# Tuning a nanobody against the ribosomal silencing factor RsfS

The target is RsfS from Candidatus Amoebophilus, a member of a protein family that keeps bacterial ribosomal subunits from joining. The site spans strands carrying F46, R78, E80, W87, L89 and D91, helical residues including Y108, L110 and L113, and loops bearing L35, G81 and W114.

All structures and binding effects here are model predictions, with no experiment behind them.

Target sequence: MPQVKRKNETKVDLVTAIVEGMQDKKAQDISVLNLKKIGSAVASYFILCTGQASTQIEAIAEGIMEAAYEKSGQRPWRKEGFANREWILLDYVDIVVHIFHRDKRDLYGLDMLWGDAEITHF

Starting nanobody: QVQLQESGGGLVQPGGSLRLSCAASGSVSSIIWTGWYRQPPGKQREWVATIFYNDVTLYADSVKGRFAISRDNAKNTVYLQMNDLKPEDTAVYYCNAESLEESSWGQGTQVTVSS

Structure prediction before any mutation:
Amino acid sequence: MPQVKRKNETKVDLVTAIVEGMQDKKAQDISVLNLKKIGSAVASYFILCTGQASTQIEAIAEGIMEAAYEKSGQRPWRKEGFANREWILLDYVDIVVHIFHRDKRDLYGLDMLWGDAEITHF
Amino acid sequence: QVQLQESGGGLVQPGGSLRLSCAASGSVSSIIWTGWYRQPPGKQREWVATIFYNDVTLYADSVKGRFAISRDNAKNTVYLQMNDLKPEDTAVYYCNAESLEESSWGQGTQVTVSS
Repeated sequence: MPQVKRKNETKVDLVTAIVEGMQDKKAQDISVLNLKKIGSAVASYFILCTGQASTQIEAIAEGIMEAAYEKSGQRPWRKEGFANREWILLDYVDIVVHIFHRDKRDLYGLDMLWGDAEITHF
Repeated sequence: QVQLQESGGGLVQPGGSLRLSCAASGSVSSIIWTGWYRQPPGKQREWVATIFYNDVTLYADSVKGRFAISRDNAKNTVYLQMNDLKPEDTAVYYCNAESLEESSWGQGTQVTVSS
């Protein structure tokens, strides 16, 4: 059975698990955007990373989901992008994960990094 | 395919307001985020604001507190409310929508802030 933890511990545990899952699969350009200071945002974090190939992007997504489930018992309520594997989205409500192919990241990823969110790079 | 049509640009005095609209048609349910960009005269295009499918909004520092991005899902339209406009806000404003399969851009709308 998934373990129930205090709300703040579960959120921090999930962010950590997602980043560790990304690192285990050698994702690049890992960025955590902290959205808590942006007022009425539904999500607390966006977590971004980059993969170099479609197979790696899929492996990163699977690694994230495995780590998140092991740490907090959580599964994404929305996951998309597995058909083309150029951009995979995993939505955990409080946390939204974006896994980009390098070509897509070069096109869009810089814009999010210049936003008003606090950013941590890994 | 997503098609975008901007409107609402024009000439305004410093301190004035404008509301830009970006109406989307086609595969609108696939959009992950919609953003506004601007290109000032003689400068590179720069990001202004983005609204995500889950209503998260992000703003460039230069417009935070003066601009507000919003969405009307019934009209498939994203708005940029621009208040306290300054000459530095003079630019062509472009709407952009991103989905997992494609990137779409409007044709741009001119905003001129001048005495």

Residues are numbered sequentially along each chain, without an antibody numbering scheme. Each trial mutates the best nanobody so far, called the template, and is compared with it.

## Trial 1: V56->T

V56->T, in CDR2, is predicted to bind much worse. The valine rests against the target's L35 and F46. Threonine instead meets target A41 and hydrogen-bonds to the backbone of V42, and the nanobody shifts. The two side chains are similar in shape, so a hydroxyl seems a poor substitute for a methyl on this nonpolar patch.

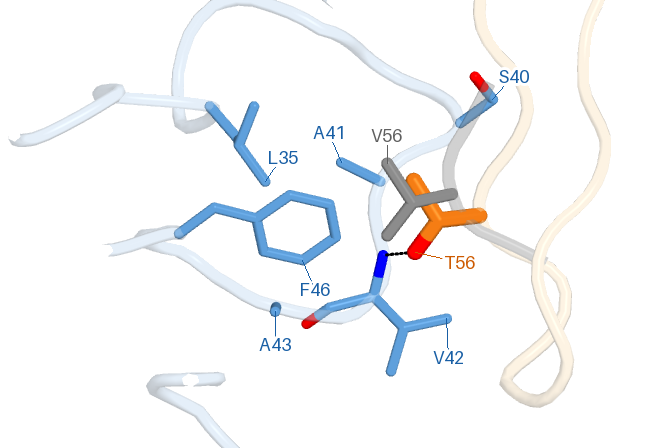
V56->T near target L35, A41, V42 and F46, with the old side chain gray, the new one orange and target residues blue. Throughout, dashed lines are the polar contacts of just the one model drawn; the text counts only contacts that most of the models share.

## Trial 2: N54->A/S99->A/S103->T

The calculation strongly disfavors N54->A/S99->A/S103->T. In the template, N54 of CDR2 grazes the target around F46, while in CDR3, S99 brushes target W87 and S103 leans on Y108. The variant cannot be placed reliably, and these modest contacts do not reveal which mutation is responsible.

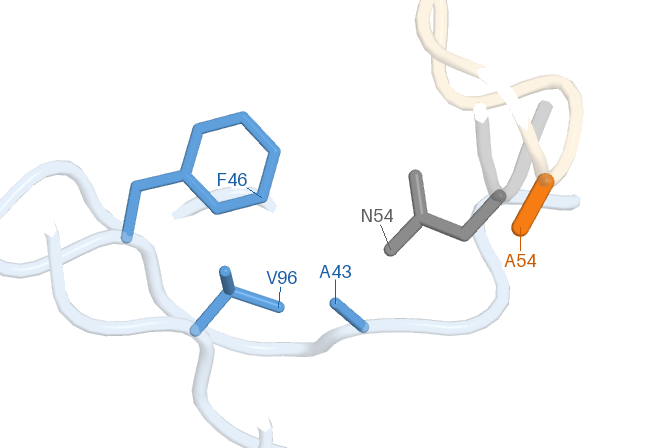
N54->A, overlaid on the template's pose, beside target A43, F46 and V96.

## Trial 3: W33->F

W33->F, in CDR1, leaves predicted binding about the same. Tryptophan reaches the target's W87, F100, Y108 and M112, whereas phenylalanine keeps only W87 and Y108. The smaller ring apparently covers what matters most. The template retains W33.

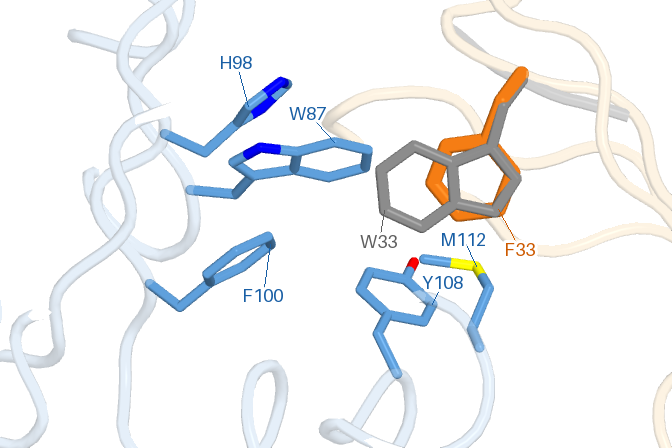
W33->F among target W87, F100, Y108 and M112.

## Trial 4: F52->Y/S103->R

With F52->Y/S103->R, the nanobody is predicted to bind far worse and has no dependable placement. F52 of CDR2 had rested on target F46, and S103 on target Y108. An added hydroxyl and a long, charged side chain could each disturb an aromatic contact, but their effects cannot be separated.

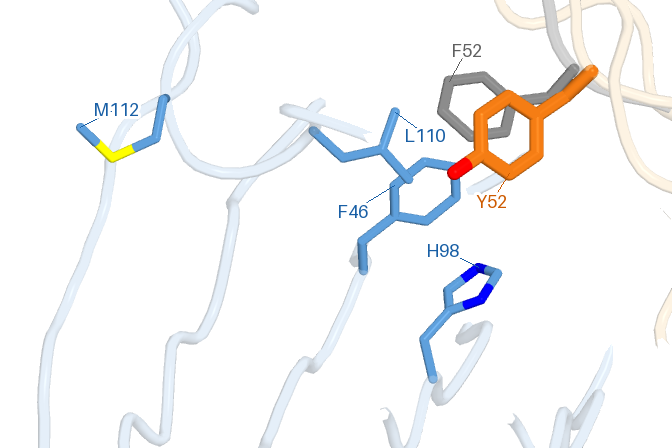
F52->Y near target F46, H98, L110 and M112.

## Trial 5: L100->I

L100->I, in CDR3, is favored by the calculation and becomes the template. Leucine touches the target's E80 and W87, isoleucine only W87. Elsewhere, framework residue W47 gains target L113, and V56 gains target A41. Branching closer to the backbone may seat the loop, and with it the nanobody, more comfortably.

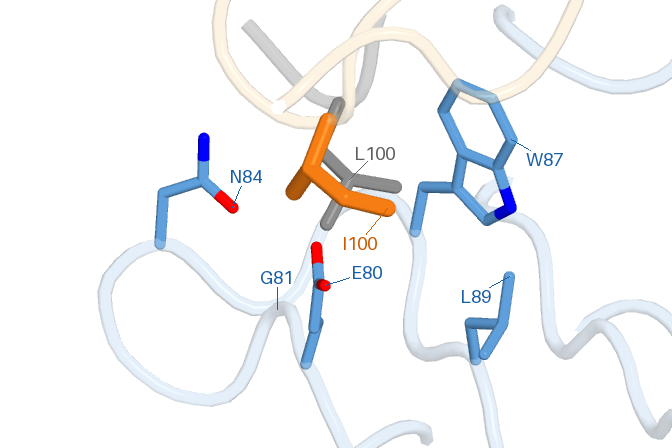
L100->I beside target E80, G81 and W87.

## Trial 6: Y53->I/V56->F/E98->V

Y53->I/V56->F/E98->V is predicted to bind much worse. The template's Y53, in CDR2, hydrogen-bonds to target D91, and its E98, in CDR3, to target Y108. Neither replacement can make such a bond, and phenylalanine adds bulk where V56 met target F46. The nanobody moves away, putting I53 against target E9 and V12, and F56 against T16. No single mutation can be blamed.

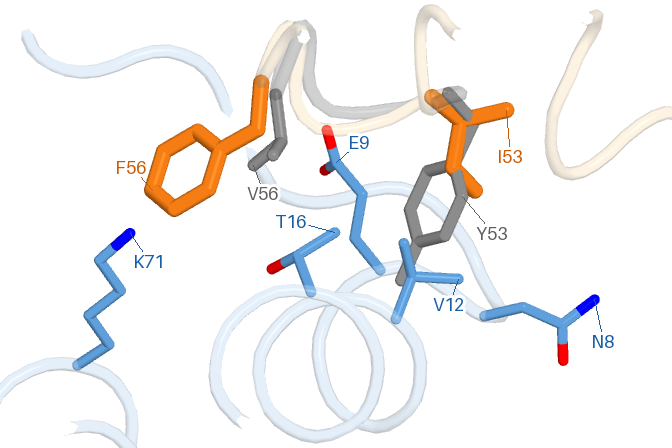
V56->F and Y53->I near target E9, V12 and T16, with the old binder overlaid on the new pose.

## Trial 7: E101->Q

Predicted binding is essentially unchanged by E101->Q, in CDR3. Glutamate only skims the target's N84, and glutamine makes no lasting contact. A few contacts rearrange elsewhere, but the negative charge itself looks dispensable. E101 stays in the template.

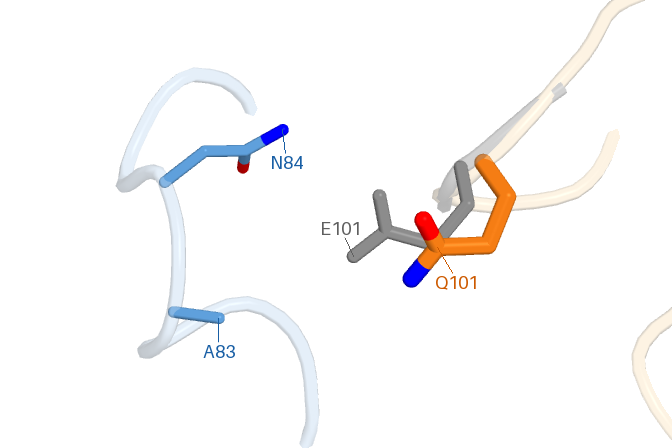
E101->Q near target A83 and N84.

## Trial 8: Y53->R/N54->S/E98->L

Y53->R/N54->S/E98->L is heavily disfavored, and the model finds no convincing binding position. Arginine might in principle pair with target D91, but the variant gives up both Y53's ring against target L89 and E98's hydrogen bond to target Y108. With N54 also changed, the cause remains open.

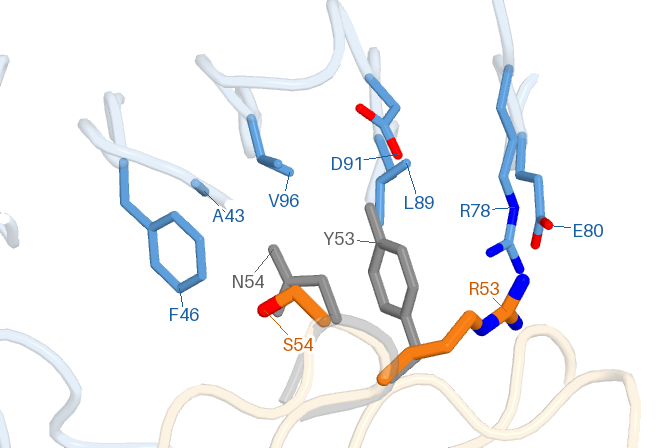
Y53->R and N54->S, overlaid on the template's pose, near target F46, R78, L89 and D91.

## Trial 9: E101->R

E101->R is predicted to bind far worse, leaving the nanobody's placement uncertain. Glutamate's faint contact with target N84 does not explain this. Since glutamine was tolerated, the likelier problem is arginine's positive charge or length, rather than the loss of the acid.

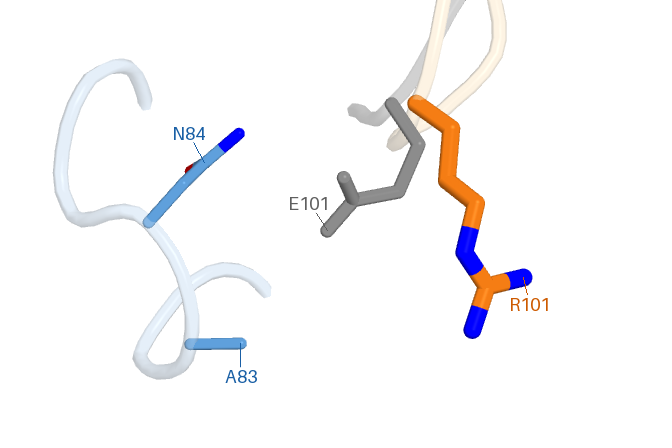
E101->R, overlaid on the template's pose, near target A83 and N84.

## Trial 10: F52->L

The calculation disfavors F52->L by a wide margin. Leucine still touches target F46, but it may fit there less well than a flat aromatic ring does. The nanobody's D61 also ends up near the target's D116, a potentially repulsive pairing of negative charges.

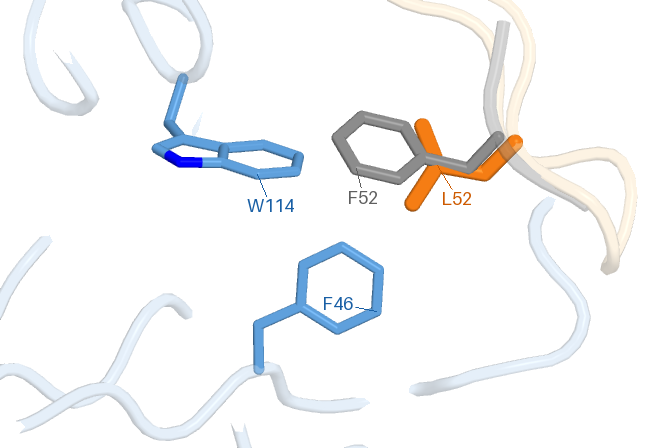
F52->L beside target F46 and W114.

## Trial 11: W33->F/L58->V/E98->V

W33->F/L58->V/E98->V is predicted to bind better, and all three mutations enter the template. F33 keeps the target's W87, Y108 and L110, and V58, in CDR2, keeps L113. V98 lies against target W87 and Y108 without glutamate's hydrogen bond, so that bond is not essential.

Smaller, nonpolar side chains plausibly suit this surface. W33->F was neutral alone, which points toward the other mutations or the combination, but this trial cannot divide the credit.

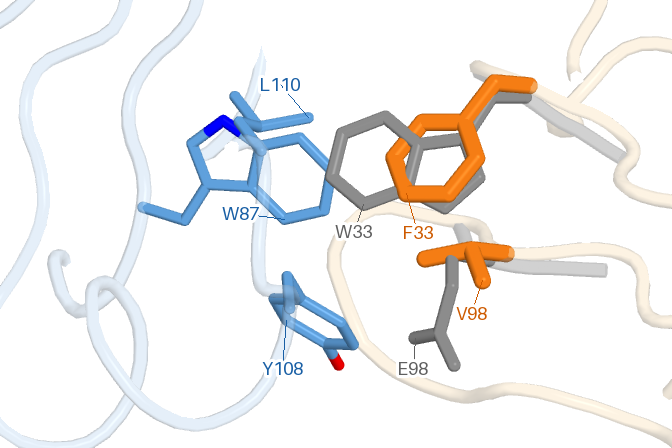
W33->F and E98->V against target W87, Y108 and L110.

## Trial 12: I32->Y/N54->S/D55->H

For I32->Y/N54->S/D55->H, predicted binding is much worse, and no trustworthy complex emerges. I32 of CDR1 had nestled against target W87 and L89, where tyrosine may be too large. The CDR2 residues N54 and D55 had little or no target contact, but changing them could alter the loop's shape.

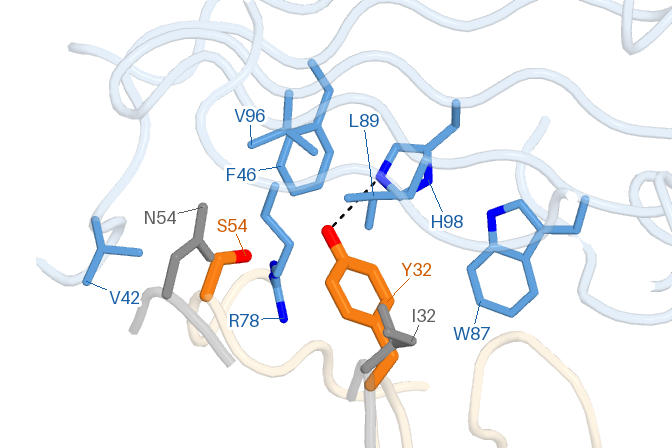
I32->Y and N54->S near target F46, W87, L89 and V96.

## Trial 13: S30->F/Y59->I

The calculation favors S30->F/Y59->I, which becomes the template. In CDR1, S30 had no stable partner, whereas phenylalanine lies against the target's R78 and E80, whose side chains offer carbon stems for a ring to cover. In CDR2, I59 gives up tyrosine's light touch on target D116.

The nanobody's T50 also gains target L113 and its I100 gains G81, while Y53 loses R78. The new ring is a tempting explanation, though neither mutation is tested alone.

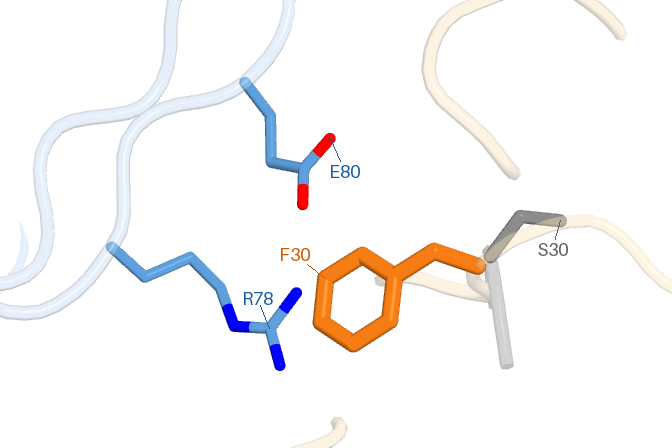
S30->F beside target R78 and E80.

## Trial 14: F30->S/V98->N/I100->L

F30->S/V98->N/I100->L is predicted to bind far worse. Serine abandons target R78 and E80, the polar N98 keeps Y108 but loses W87, and leucine misses G81. The nanobody's T50 and F52 also lose target L113 and L110, respectively, and its D61 approaches target D116. The damage may be shared among the mutations.

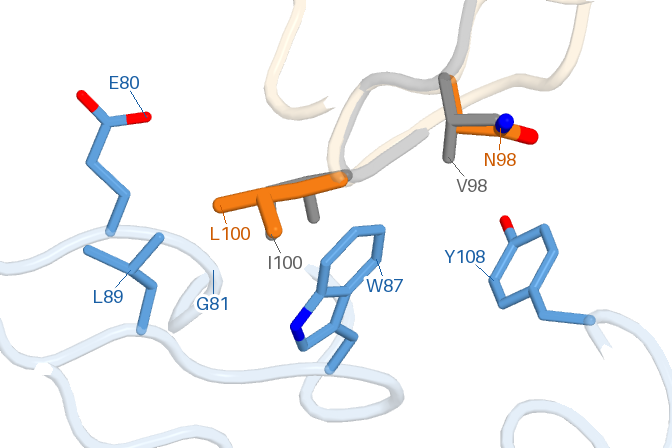
I100->L and V98->N near target E80, G81, W87 and Y108.

## Trial 15: V98->W/S99->E/I100->Y

V98->W/S99->E/I100->Y is strongly disfavored by the calculation, with no clear docking position. In the template, compact V98 and I100 both lie against target W87. Two large rings with a charge between them may overcrowd this stretch of CDR3, although the individual effects are unknown.

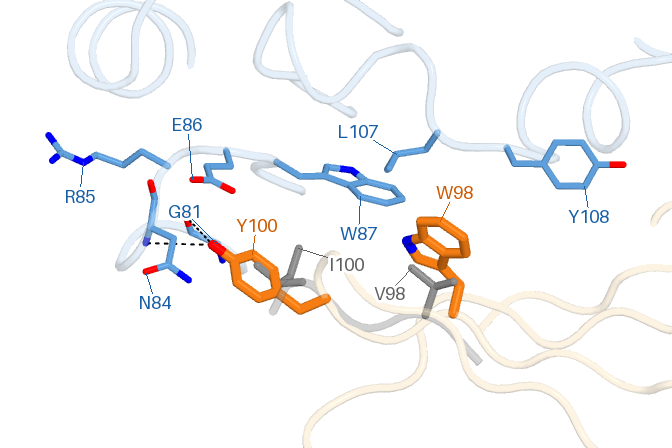
I100->Y and V98->W near target G81, N84, W87 and Y108.

## Trial 16: Y53->S

Y53->S is predicted to bind much worse. Tyrosine lies against target L89 and D91 and hydrogen-bonds to the latter, while serine merely grazes R78. The nanobody's F30 also loses target R78 and E80, and F52 loses L110. A hydroxyl evidently needs the ring's reach to serve here, and the ring may steady neighboring contacts.

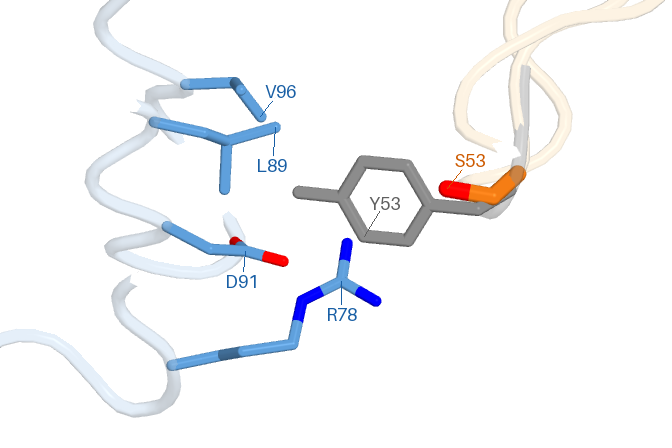
Y53->S near target R78, L89 and D91.

## Trial 17: V58->L

Restoring the original leucine with V58->L is disfavored. Both residues touch target L113 and W114, but with leucine the nanobody's T50 loses L113 and its D61 comes near target D116. The shorter valine may allow a closer fit. This supports a contribution from L58->V in trial 11.

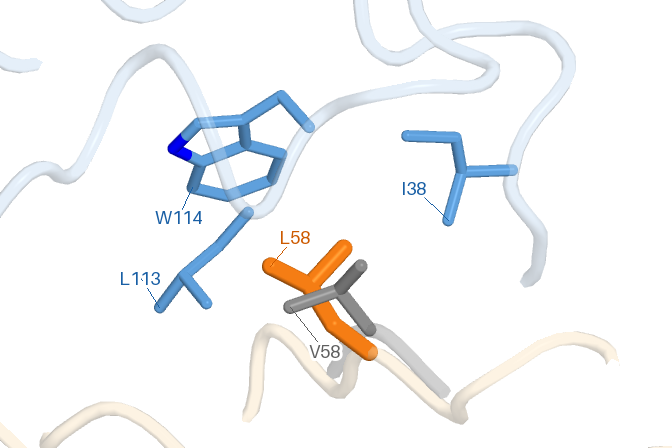
V58->L beside target I38, L113 and W114.

## Trial 18: I100->L

The reversion I100->L is predicted to bind worse. Leucine keeps target E80 and W87 but loses G81, while the nanobody's T50 and V56 lose target L113 and L35, respectively. As in trial 5, the side chain's branching appears to influence contacts well beyond its own.

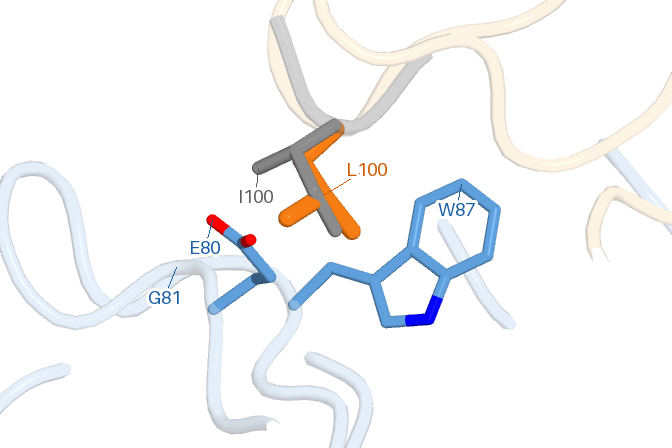
I100->L beside target E80, G81 and W87.

## The resulting design

The best design is the template from trial 13, carrying S30->F/W33->F/L58->V/Y59->I/E98->V/L100->I. It is predicted to bind far better than the starting nanobody, and its interface is modelled with confidence.

Final nanobody: QVQLQESGGGLVQPGGSLRLSCAASGSVSFIIFTGWYRQPPGKQREWVATIFYNDVTVIADSVKGRFAISRDNAKNTVYLQMNDLKPEDTAVYYCNAVSIEESSWGQGTQVTVSS

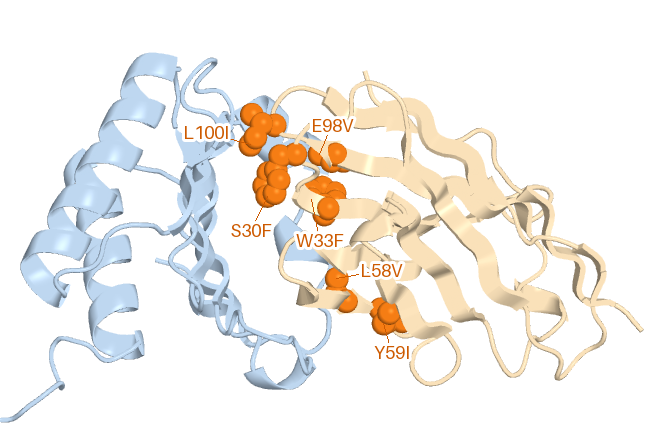
The final complex, with the target pale blue, the nanobody pale orange and side chains that differ from the start as orange spheres.

## What RsfS wants from a binder

The predictions favor a largely nonpolar interface, with the nanobody's I32, F33, V98 and I100 gathered around target W87. Isoleucine is preferred to leucine at binder position 100, and either phenylalanine or tryptophan serves at 33. F30 extends the interface over target R78 and E80, though its separate contribution is untested.

In CDR2, the predictions favor phenylalanine at 52 and valine at 56 against target F46, and valine at 58 against target L113 and W114. The nanobody's W47 and T50 help cover L113. Tyrosine at 53 supplies the main polar anchor, resting on target L89 and hydrogen-bonding to D91.

The substitutions to avoid, by these calculations, are leucine at binder position 52, 58 or 100, serine at 53, threonine at 56 and arginine at 101. Large rings at 32, 98 and 100 also look risky, although they appear only alongside other mutations. Poses that bring the binder's D61 near target D116 deserve caution too, since that pairing recurs in disfavored variants.